The target was 3-hydroxyisobutyrate dehydrogenase from Strongyloidea.

Target sequence: MSTVGFIGLGNMGAHMARNLMKNGHKLVVYDINKTVLSTFKADGAEVAGCPAEVAEASKDIITMLPSSPHVKKAYGGDDGLLKGMQPGTLCIDSSTIDQTASIEVAEWCKKKQSTYVDAPVSGGVTGAQNATLTFMLGSGKCQKTFDRAAAIIRLMGKNVVNCGDVGAGQAAKICNNMLLAIEMAGVAETMNLGIK

Starting minibinder sequence: GPYDGLPAMNNAQKLAFLKSRRQYIKDVYERLSKKIKSSKRKRKLKRSYERSSNALKQIIDILENDPNISFAEFIKKFLKVGADFMAQN

Co-folded model of the target and the binder:
């Protein structure tokens, strides 16, 4: 099993990362929260000082961050992934962010002879804990890219879906959220009244 | 949630699932409508139900009109329905 870089160890990311470790991956991890890093170091992960160091130490990297600005900072910021990125790196970004942000970051990685795939998830914290997440990939037409990403992802989830070109994973996630909103609007009075 | 598995379904499965969710909101609406006494609340409930049912119908129609639609094309058409639905709030 290759070394996997993992950036973003919040509620979702921490469970995802621990599932990779349980299945035999060596991790190089980073998060701005030093407390969570200490717990991962105690569990056998290597702790990086910045995202660039994660990219120097690994060629398969997962990011799980809360917003488009966080992703852009982790990739293109000071000491960001791009500054340490090796040719042939695969970045799997499971963050839920704007489609345009994913496309932009993908172009940044391409300039480093590397590949970015958006891979947002559904299933919540319980799905992350139990490795039952659905991953919606913007992996494009390259079967080798999909297969490489899926080999890692299947340790964290039960469904891996190629949604189209980069950014299509974000679009699919938005559609799922819109379906939930449509249904919730239709039943909102039930919830307000407590009638089931 | 109930939609977590949707991306992994084929088009026939998606269609059946969406029809079942549309029936679900109809069933909820019919039960609540019988229990609500306020005419104002009944009208609000009816408007909310009709908006959601109509949006789901439009999404269902995408799949019925093109049973072999690619996921990418389905998403594009879906986003237009979703944008229209959100604009009516």
């Amino acid at each position: 099993m290759s070394t996997v870089g993992f950036i973003g160890l919040g509620n979702m990311g921490a469970h995802m990362a621990r599932n990779l470790m349980k299945n035999g991956h060596k991790l190089v991890v980073y998060d701005i929260n030093k407390t969570v890093l200490s717990t991962f170091k105690a569990d056998g992960a290597e702790v990086a000082g910045c995202p660039a160091e994660v990219a120097e130490a690994s060629k398969d990297i997962i990011t799980m961050l809360p917003s488009s600005p966080h992703v852009k900072k982790a990739y293109g910021g000071d000491d960001g992934l791009l500054k340490g990125m090796q040719p042939g790196t695969l970045c799997i970004d499971s963050s839920t962010i704007d489609q345009t942000a994913s496309i932009e970051v993908a172009e940044w990685c391409k300039k480093k002879q590397s590949t970015y795939v958006d891979a947002p998830v559904s299933g919540g914290v319980t799905g992350a804990q139990n490795a039952t997440l659905t991953f919606m990939l913007g992996s494009g037409k390259c079967q080798k890219t999909f297969d490489r990403a899926a080999a890692i992802i299947r340790l964290m989830g039960k469904n891996v879906v190629n949604c189209g070109d980069v950014g299509a994973g974000q679009a699919a996630k938005i559609c799922n959220n819109m379906l939930l909103a449509i249904e919730m609007a239709g039943v909102a009075e039930t919830m307000n009244l407590g009638i089931k | 949630g109930p939609y977590d598995g949707l991306p992994a379904m084929n088009n026939a499965q998606k269609l059946a699932f969406l029809k079942s969710r549309r029936q679900y909101i109809k069933d909820v609406y019919e039960r609540l409508s019988k229990k609500i006494k306020s005419s104002k609340r009944k009208r609000k409930l009816k408007r909310s139900y009709e908006r959601s049912s109509n949006a789901l119908k439009q999404i269902i129609d995408i799949l019925e009109n093109d049973p072999n639609i690619s996921f990418a094309e389905f998403i594009k058409k879906f986003l237009k329905v979703g944008a229209d639905f959100m604009a009516q709030n």

All structures, and all gains, losses and ties in binding, were computed rather than measured.

## Candidate 1: V28I

The binder's V28, in helix 2, rested against target V187. With V28I included, the binder was predicted to track the baseline closely. Isoleucine reached no additional partner, and valine stayed.

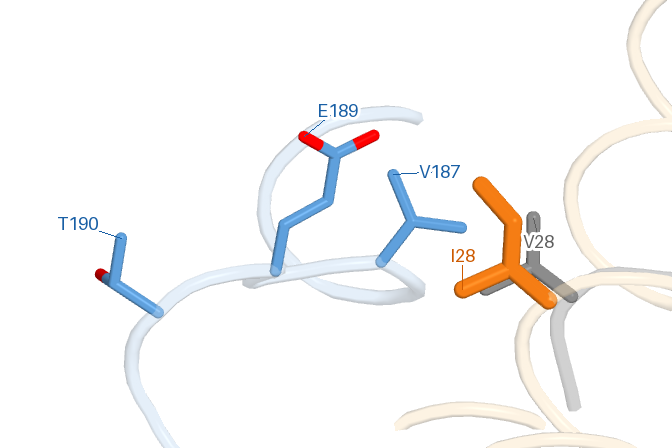
V28I near target V187 and T190, with the old side chain gray, the new one orange and target residues blue. The close-ups each come from a single predicted structure, whose polar contacts are dashed; the text goes by what most predictions agree on, which may be fewer bonds.

## Candidate 2: L32E

Further along binder helix 2, L32 lay against target E189 and T190. As for L32E, it helped predicted binding and was kept. Glutamate touched target T190 and M191 but formed no salt bridge, so the contacts left the gain unexplained.

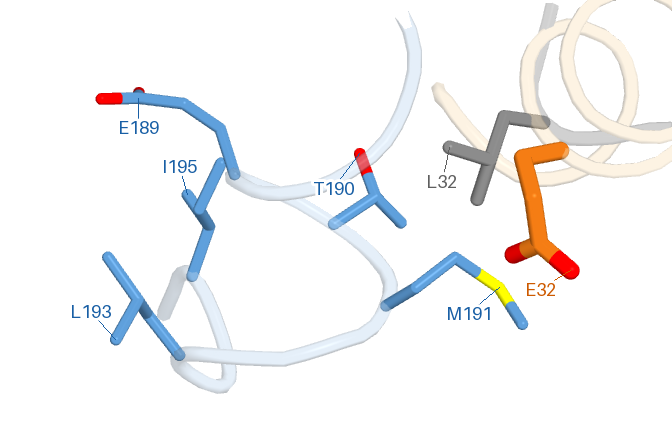
L32E with target E189, T190 and M191.

## Candidate 3: I75V

In binder helix 4, I75 covered target A171, A172 and C175. I75V left modelled binding essentially unchanged and was set aside. Valine lost A172 but held the others, apparently enough for this nonpolar patch.

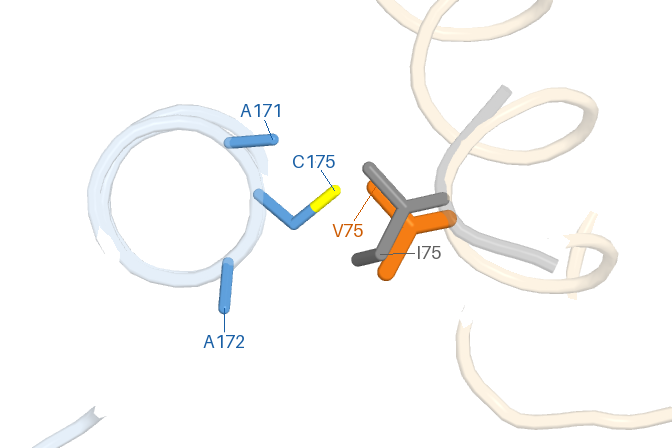
I75V beside target A171, A172 and C175.

## Candidate 4: K44R

K44, in binder helix 3, only grazed target E189. The K44R variant was predicted to bind about as tightly as the baseline, and lysine stayed. Arginine formed a salt bridge with E189, whose benefit may have been offset by the cost of shedding water.

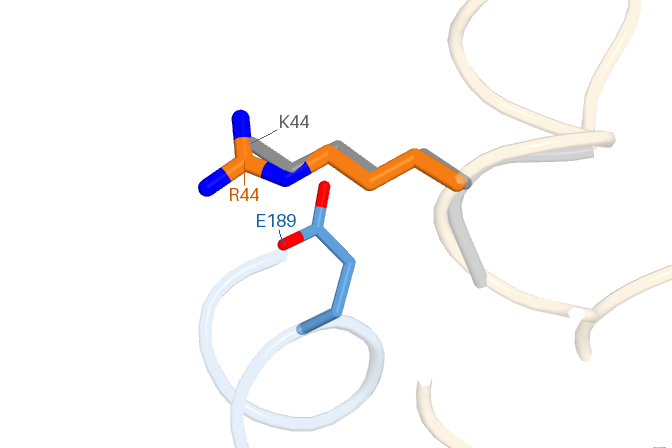
K44R beside target E189.

## Candidate 5: R21E

R21, in binder helix 2, formed a salt bridge with target E183. Against the baseline, the R21E variant lost heavily on predicted affinity and was discarded.

Glutamate bridged to target K196 but sat close to the like charge of E183. Binder P7 gained target V161, while binder Y3 lost its hydrogen bonds to target N176 and E183. Repulsion probably unsettled this polar network.

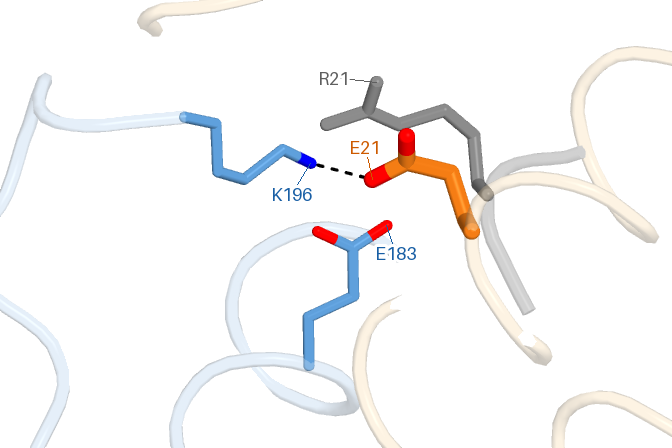
R21E with target E183 and K196.

## Candidate 6: P7L

P7, in binder helix 1, nestled against target T134, M136 and N176. The verdict on P7L was poorer predicted binding, so proline remained.

Leucine touched target M136 and A172. Binder Y3 lost its backbone hydrogen bond to target N176, and binder D4 left target S122. Proline's compact, rigid ring may have positioned these neighbours.

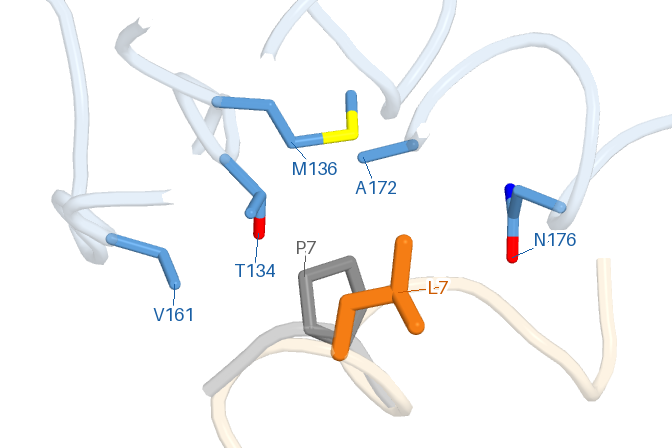
P7L among target T134, M136, A172 and N176.

## Candidate 7: L6F

L6, in binder helix 1, made only glancing contact with target N176 and L179. With L6F in place, the binder was expected to outbind the baseline, and the edit was kept. Phenylalanine settled against L179, its broader ring probably burying nonpolar surface that leucine had scarcely reached.

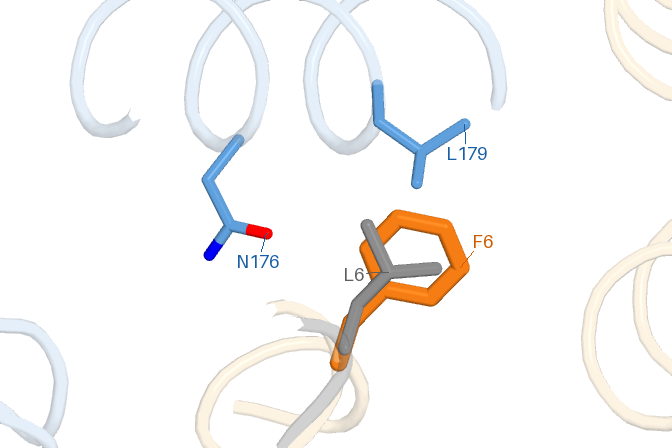
L6F beside target N176 and L179.

## Candidate 8: I75V+F78A+F85W

In binder helix 4, I75 met target A171, A172 and C175; F78 met target C175 and L179; and F85 met target I182 and A185. Taken together, I75V+F78A+F85W greatly helped predicted binding, and all were carried forward.

Valine kept the same partners, alanine only brushed target C175 and M178, and tryptophan added target A181. Binder R21 and I25 settled against target E183, and binder I59 against target L179. Binder L18 drew back from L179, and binder L79 from M178.

Shrinking one side chain while enlarging another may have reseated the helices. I75V alone had been neutral earlier, but no single edit could be credited.

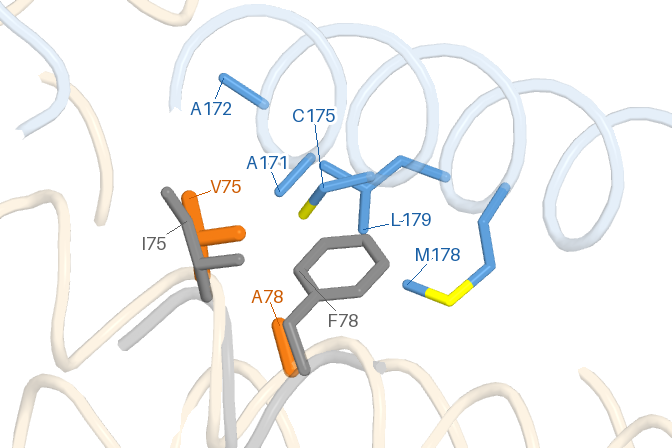
I75V+F78A with target A171, C175, M178 and L179.

## Candidate 9: L45G

L45, in binder helix 3, had no consistent target partner. L45G left computed binding about the same and was not kept. Glycine skimmed target E189 and T190. Elsewhere, contacts gained with target T190 and M191 perhaps balanced those lost at A181 and A185.

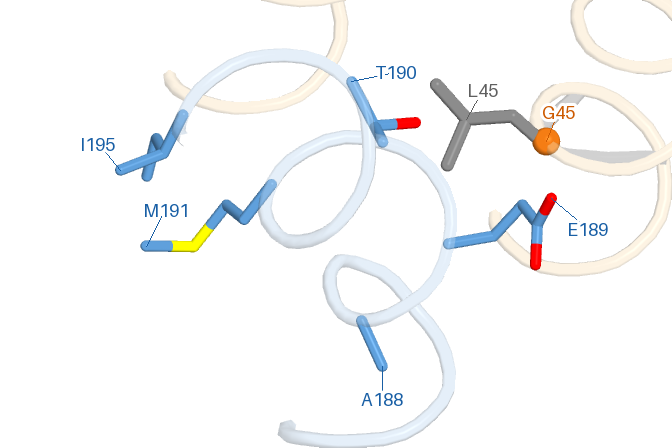
L45G near target E189 and T190.

## Candidate 10: S48E

S48, in binder helix 3, hydrogen-bonded to the backbone of target A185. The S48E variant was modelled to bind about as tightly as the baseline, and serine stayed. Glutamate lost the bond and only grazed target A185 and G186, suggesting that the bond contributed little.

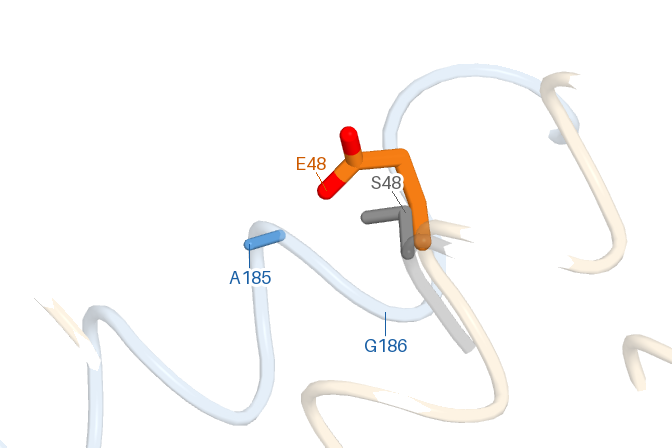
S48E beside target A185 and G186.

## Candidate 11: L45Y

The binder's L45 still lacked a steady contact. Against the baseline, the L45Y variant tied on predicted affinity and was set aside. Tyrosine reached target V187, E189 and T190, and binder L18 regained target L179. The contacts did not explain why this brought no benefit.

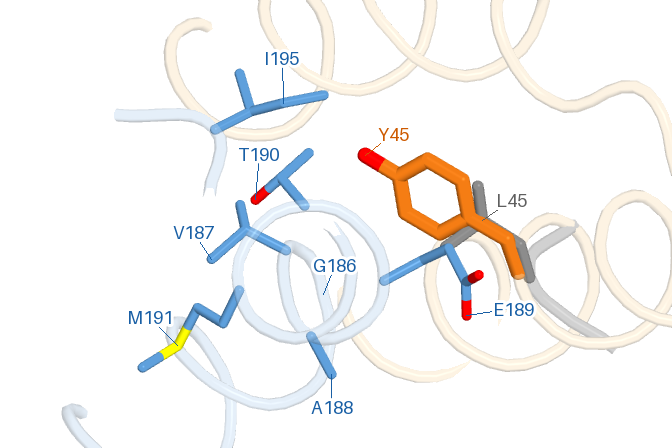
L45Y with target V187, E189 and T190.

## Candidate 12: I25L

I25, in binder helix 2, leaned on target E183 and V187. The result for I25L was no clear change in predicted binding, so isoleucine stayed. Leucine met target G186 instead, apparently an even exchange between similarly sized nonpolar side chains.

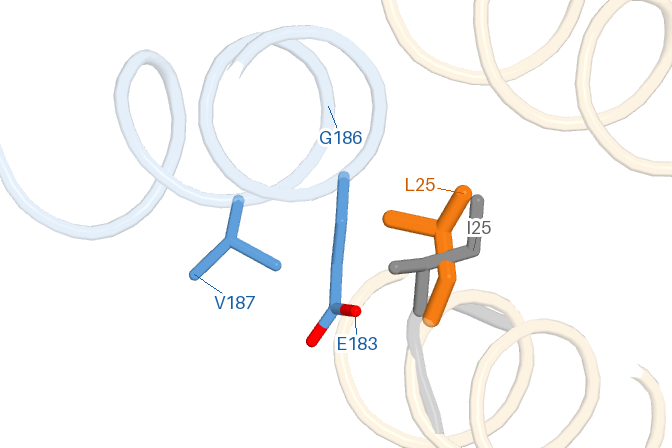
I25L with target E183, G186 and V187.

## Candidate 13: V28I

In the current baseline, binder V28 still touched target V187. Carrying V28I, the binder was expected to stay level with the baseline, and valine remained. Isoleucine now also reached target T190, but its extra carbon seemed to matter little in either background.

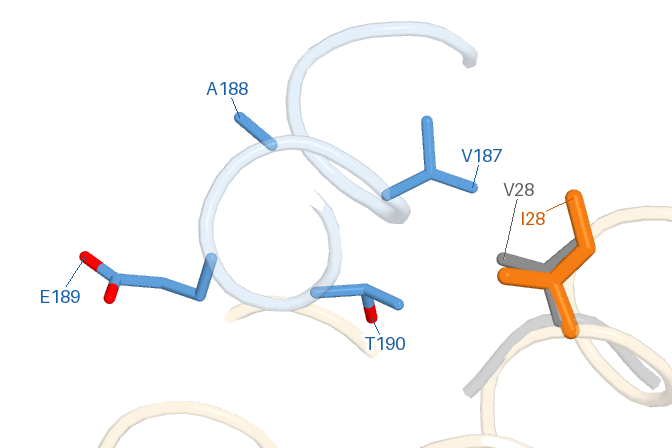
V28I beside target V187 and T190.

## Candidate 14: R21Q

Binder R21 lay against target E183 and formed a salt bridge with it. As for R21Q, it made no clear difference to predicted binding and was not adopted. Glutamine hydrogen-bonded to E183, suggesting that a neutral donor sufficed and that R21E had suffered mainly from its negative charge.

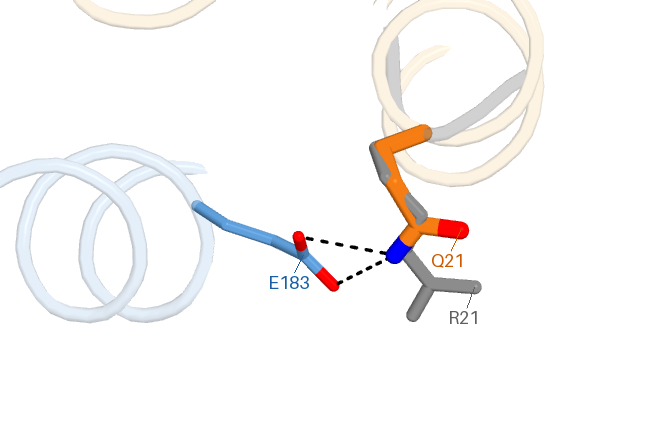
R21Q beside target E183.

## Candidate 15: R21K+L45V+I59S

Binder R21 paired with target E183; in binder helix 3, L45 had no steady partner and I59 touched target L179. R21K+L45V+I59S left modelled binding much as it was, and the baseline stood.

Lysine preserved the salt bridge, valine met target E189 and T190, and serine scarcely reached L179. The effects could have been individually small or mutually cancelling.

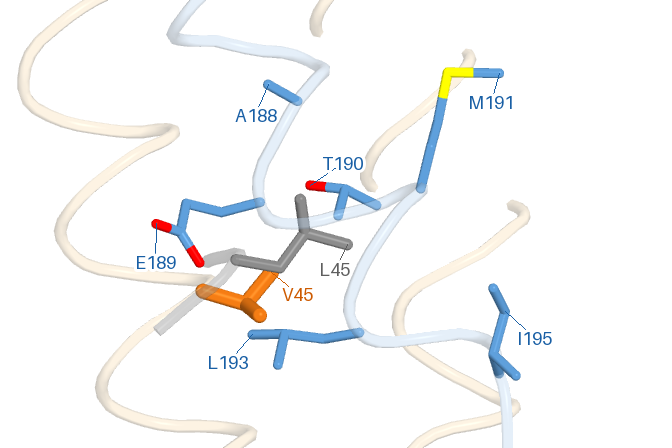
L45V near target E189 and T190.

## Candidate 16: G5M+P7I+L79R

In binder helix 1, G5 grazed target T134 and N159, and P7 met target T134, M136 and N176. Binder L79, in helix 4, touched target I174 and C175. The G5M+P7I+L79R variant was predicted to bind less tightly than the baseline and was dropped.

Methionine made only faint contacts, isoleucine traded T134 for target V161 and A172, and arginine added target A171 and a hydrogen bond to target Q99. Binder I25 left target E183, and binder F71 left V161. Losing proline was a plausible cause, as with P7L, but was not isolated.

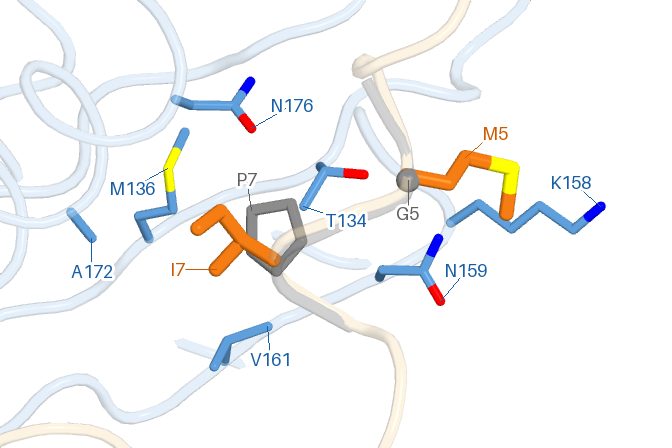
G5M+P7I with target T134, M136, N159 and N176.

## Candidate 17: Y24F+L45F+A72Y

Binder Y24, in helix 2, skimmed target E183 and V187; binder L45 had no steady partner; and binder A72, in helix 4, grazed target C163. Against the baseline, Y24F+L45F+A72Y tied on computed affinity and was not kept.

Binder F24 remained marginal, while F45 met target E189 and T190 and Y72 met target A168. Binder R41 gained a salt bridge to E189, and binder S48 lost its hydrogen bond. Added contact again seemed insufficient by itself.

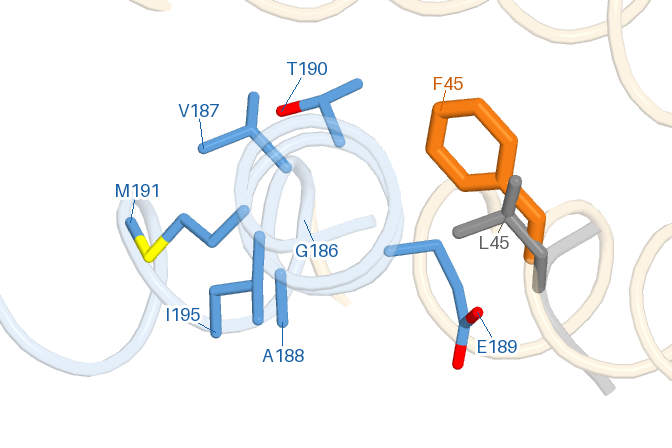
L45F near target E189 and T190.

## Candidate 18: L18F+R21K+L79F

Binder L18, in helix 2, brushed target L179; binder R21 paired with target E183; and binder L79 met target I174 and C175. The verdict on L18F+R21K+L79F was far poorer predicted binding, and the baseline stood.

Binder F18 pressed against L179, K21 kept the salt bridge, and F79 exchanged C175 for target M178. Binder P7 and I25 lost contact with target N176 and E183, respectively. R21K had been tolerated in another combination, so crowding by one or both rings seemed the likelier cause.

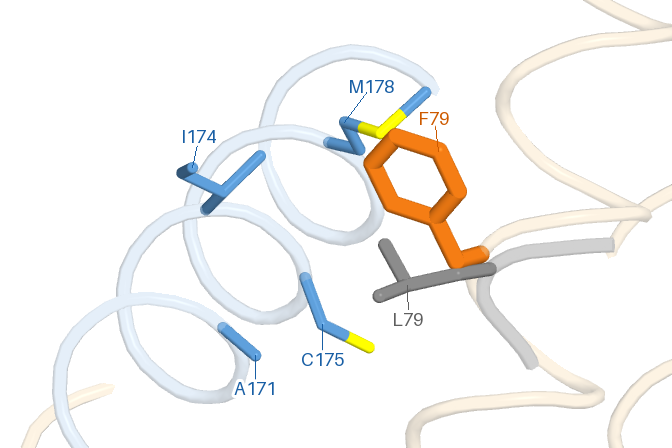
L79F with target I174, C175 and M178.

## The resulting design

The best design was candidate 8, carrying L6F+L32E+I75V+F78A+F85W. It was predicted to bind far better than the start, with a confidently modelled interface.

Final sequence: GPYDGFPAMNNAQKLAFLKSRRQYIKDVYERESKKIKSSKRKRKLKRSYERSSNALKQIIDILENDPNISFAEFVKKALKVGADWMAQN

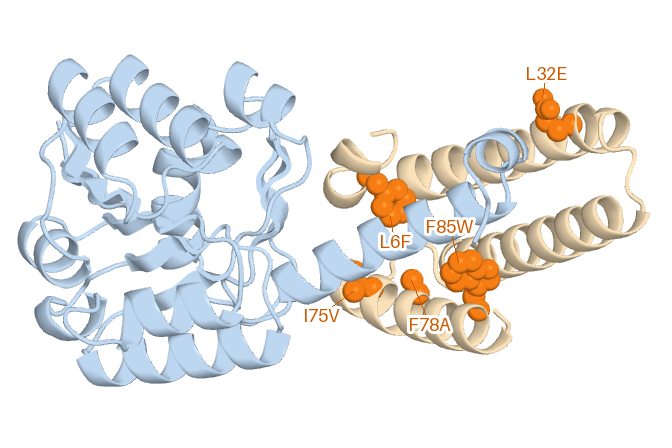
The final complex, with the target pale blue, the binder pale orange and side chains changed from the start as orange spheres.

The predictions favored nonpolar coverage of the target's helical stretch from A171 to V187. Binder F6 lay against target L179, aliphatic residues at binder 75 and 79 met target C175, and binder W85, introduced alongside a small residue at 78, covered target A181, I182 and A185. Binder Y3, D4 and S52 supplied hydrogen bonds, though none was edited.

The models also favored proline at binder 7 and a positive charge or neutral hydrogen-bond donor at binder 21, opposite target E183. They disfavored an acid at 21, bulky aliphatic replacements for P7 and, less certainly, aromatic rings at binder 18 and 79 together. Extra contacts from binder 28, 44 and 45 brought no predicted advantage.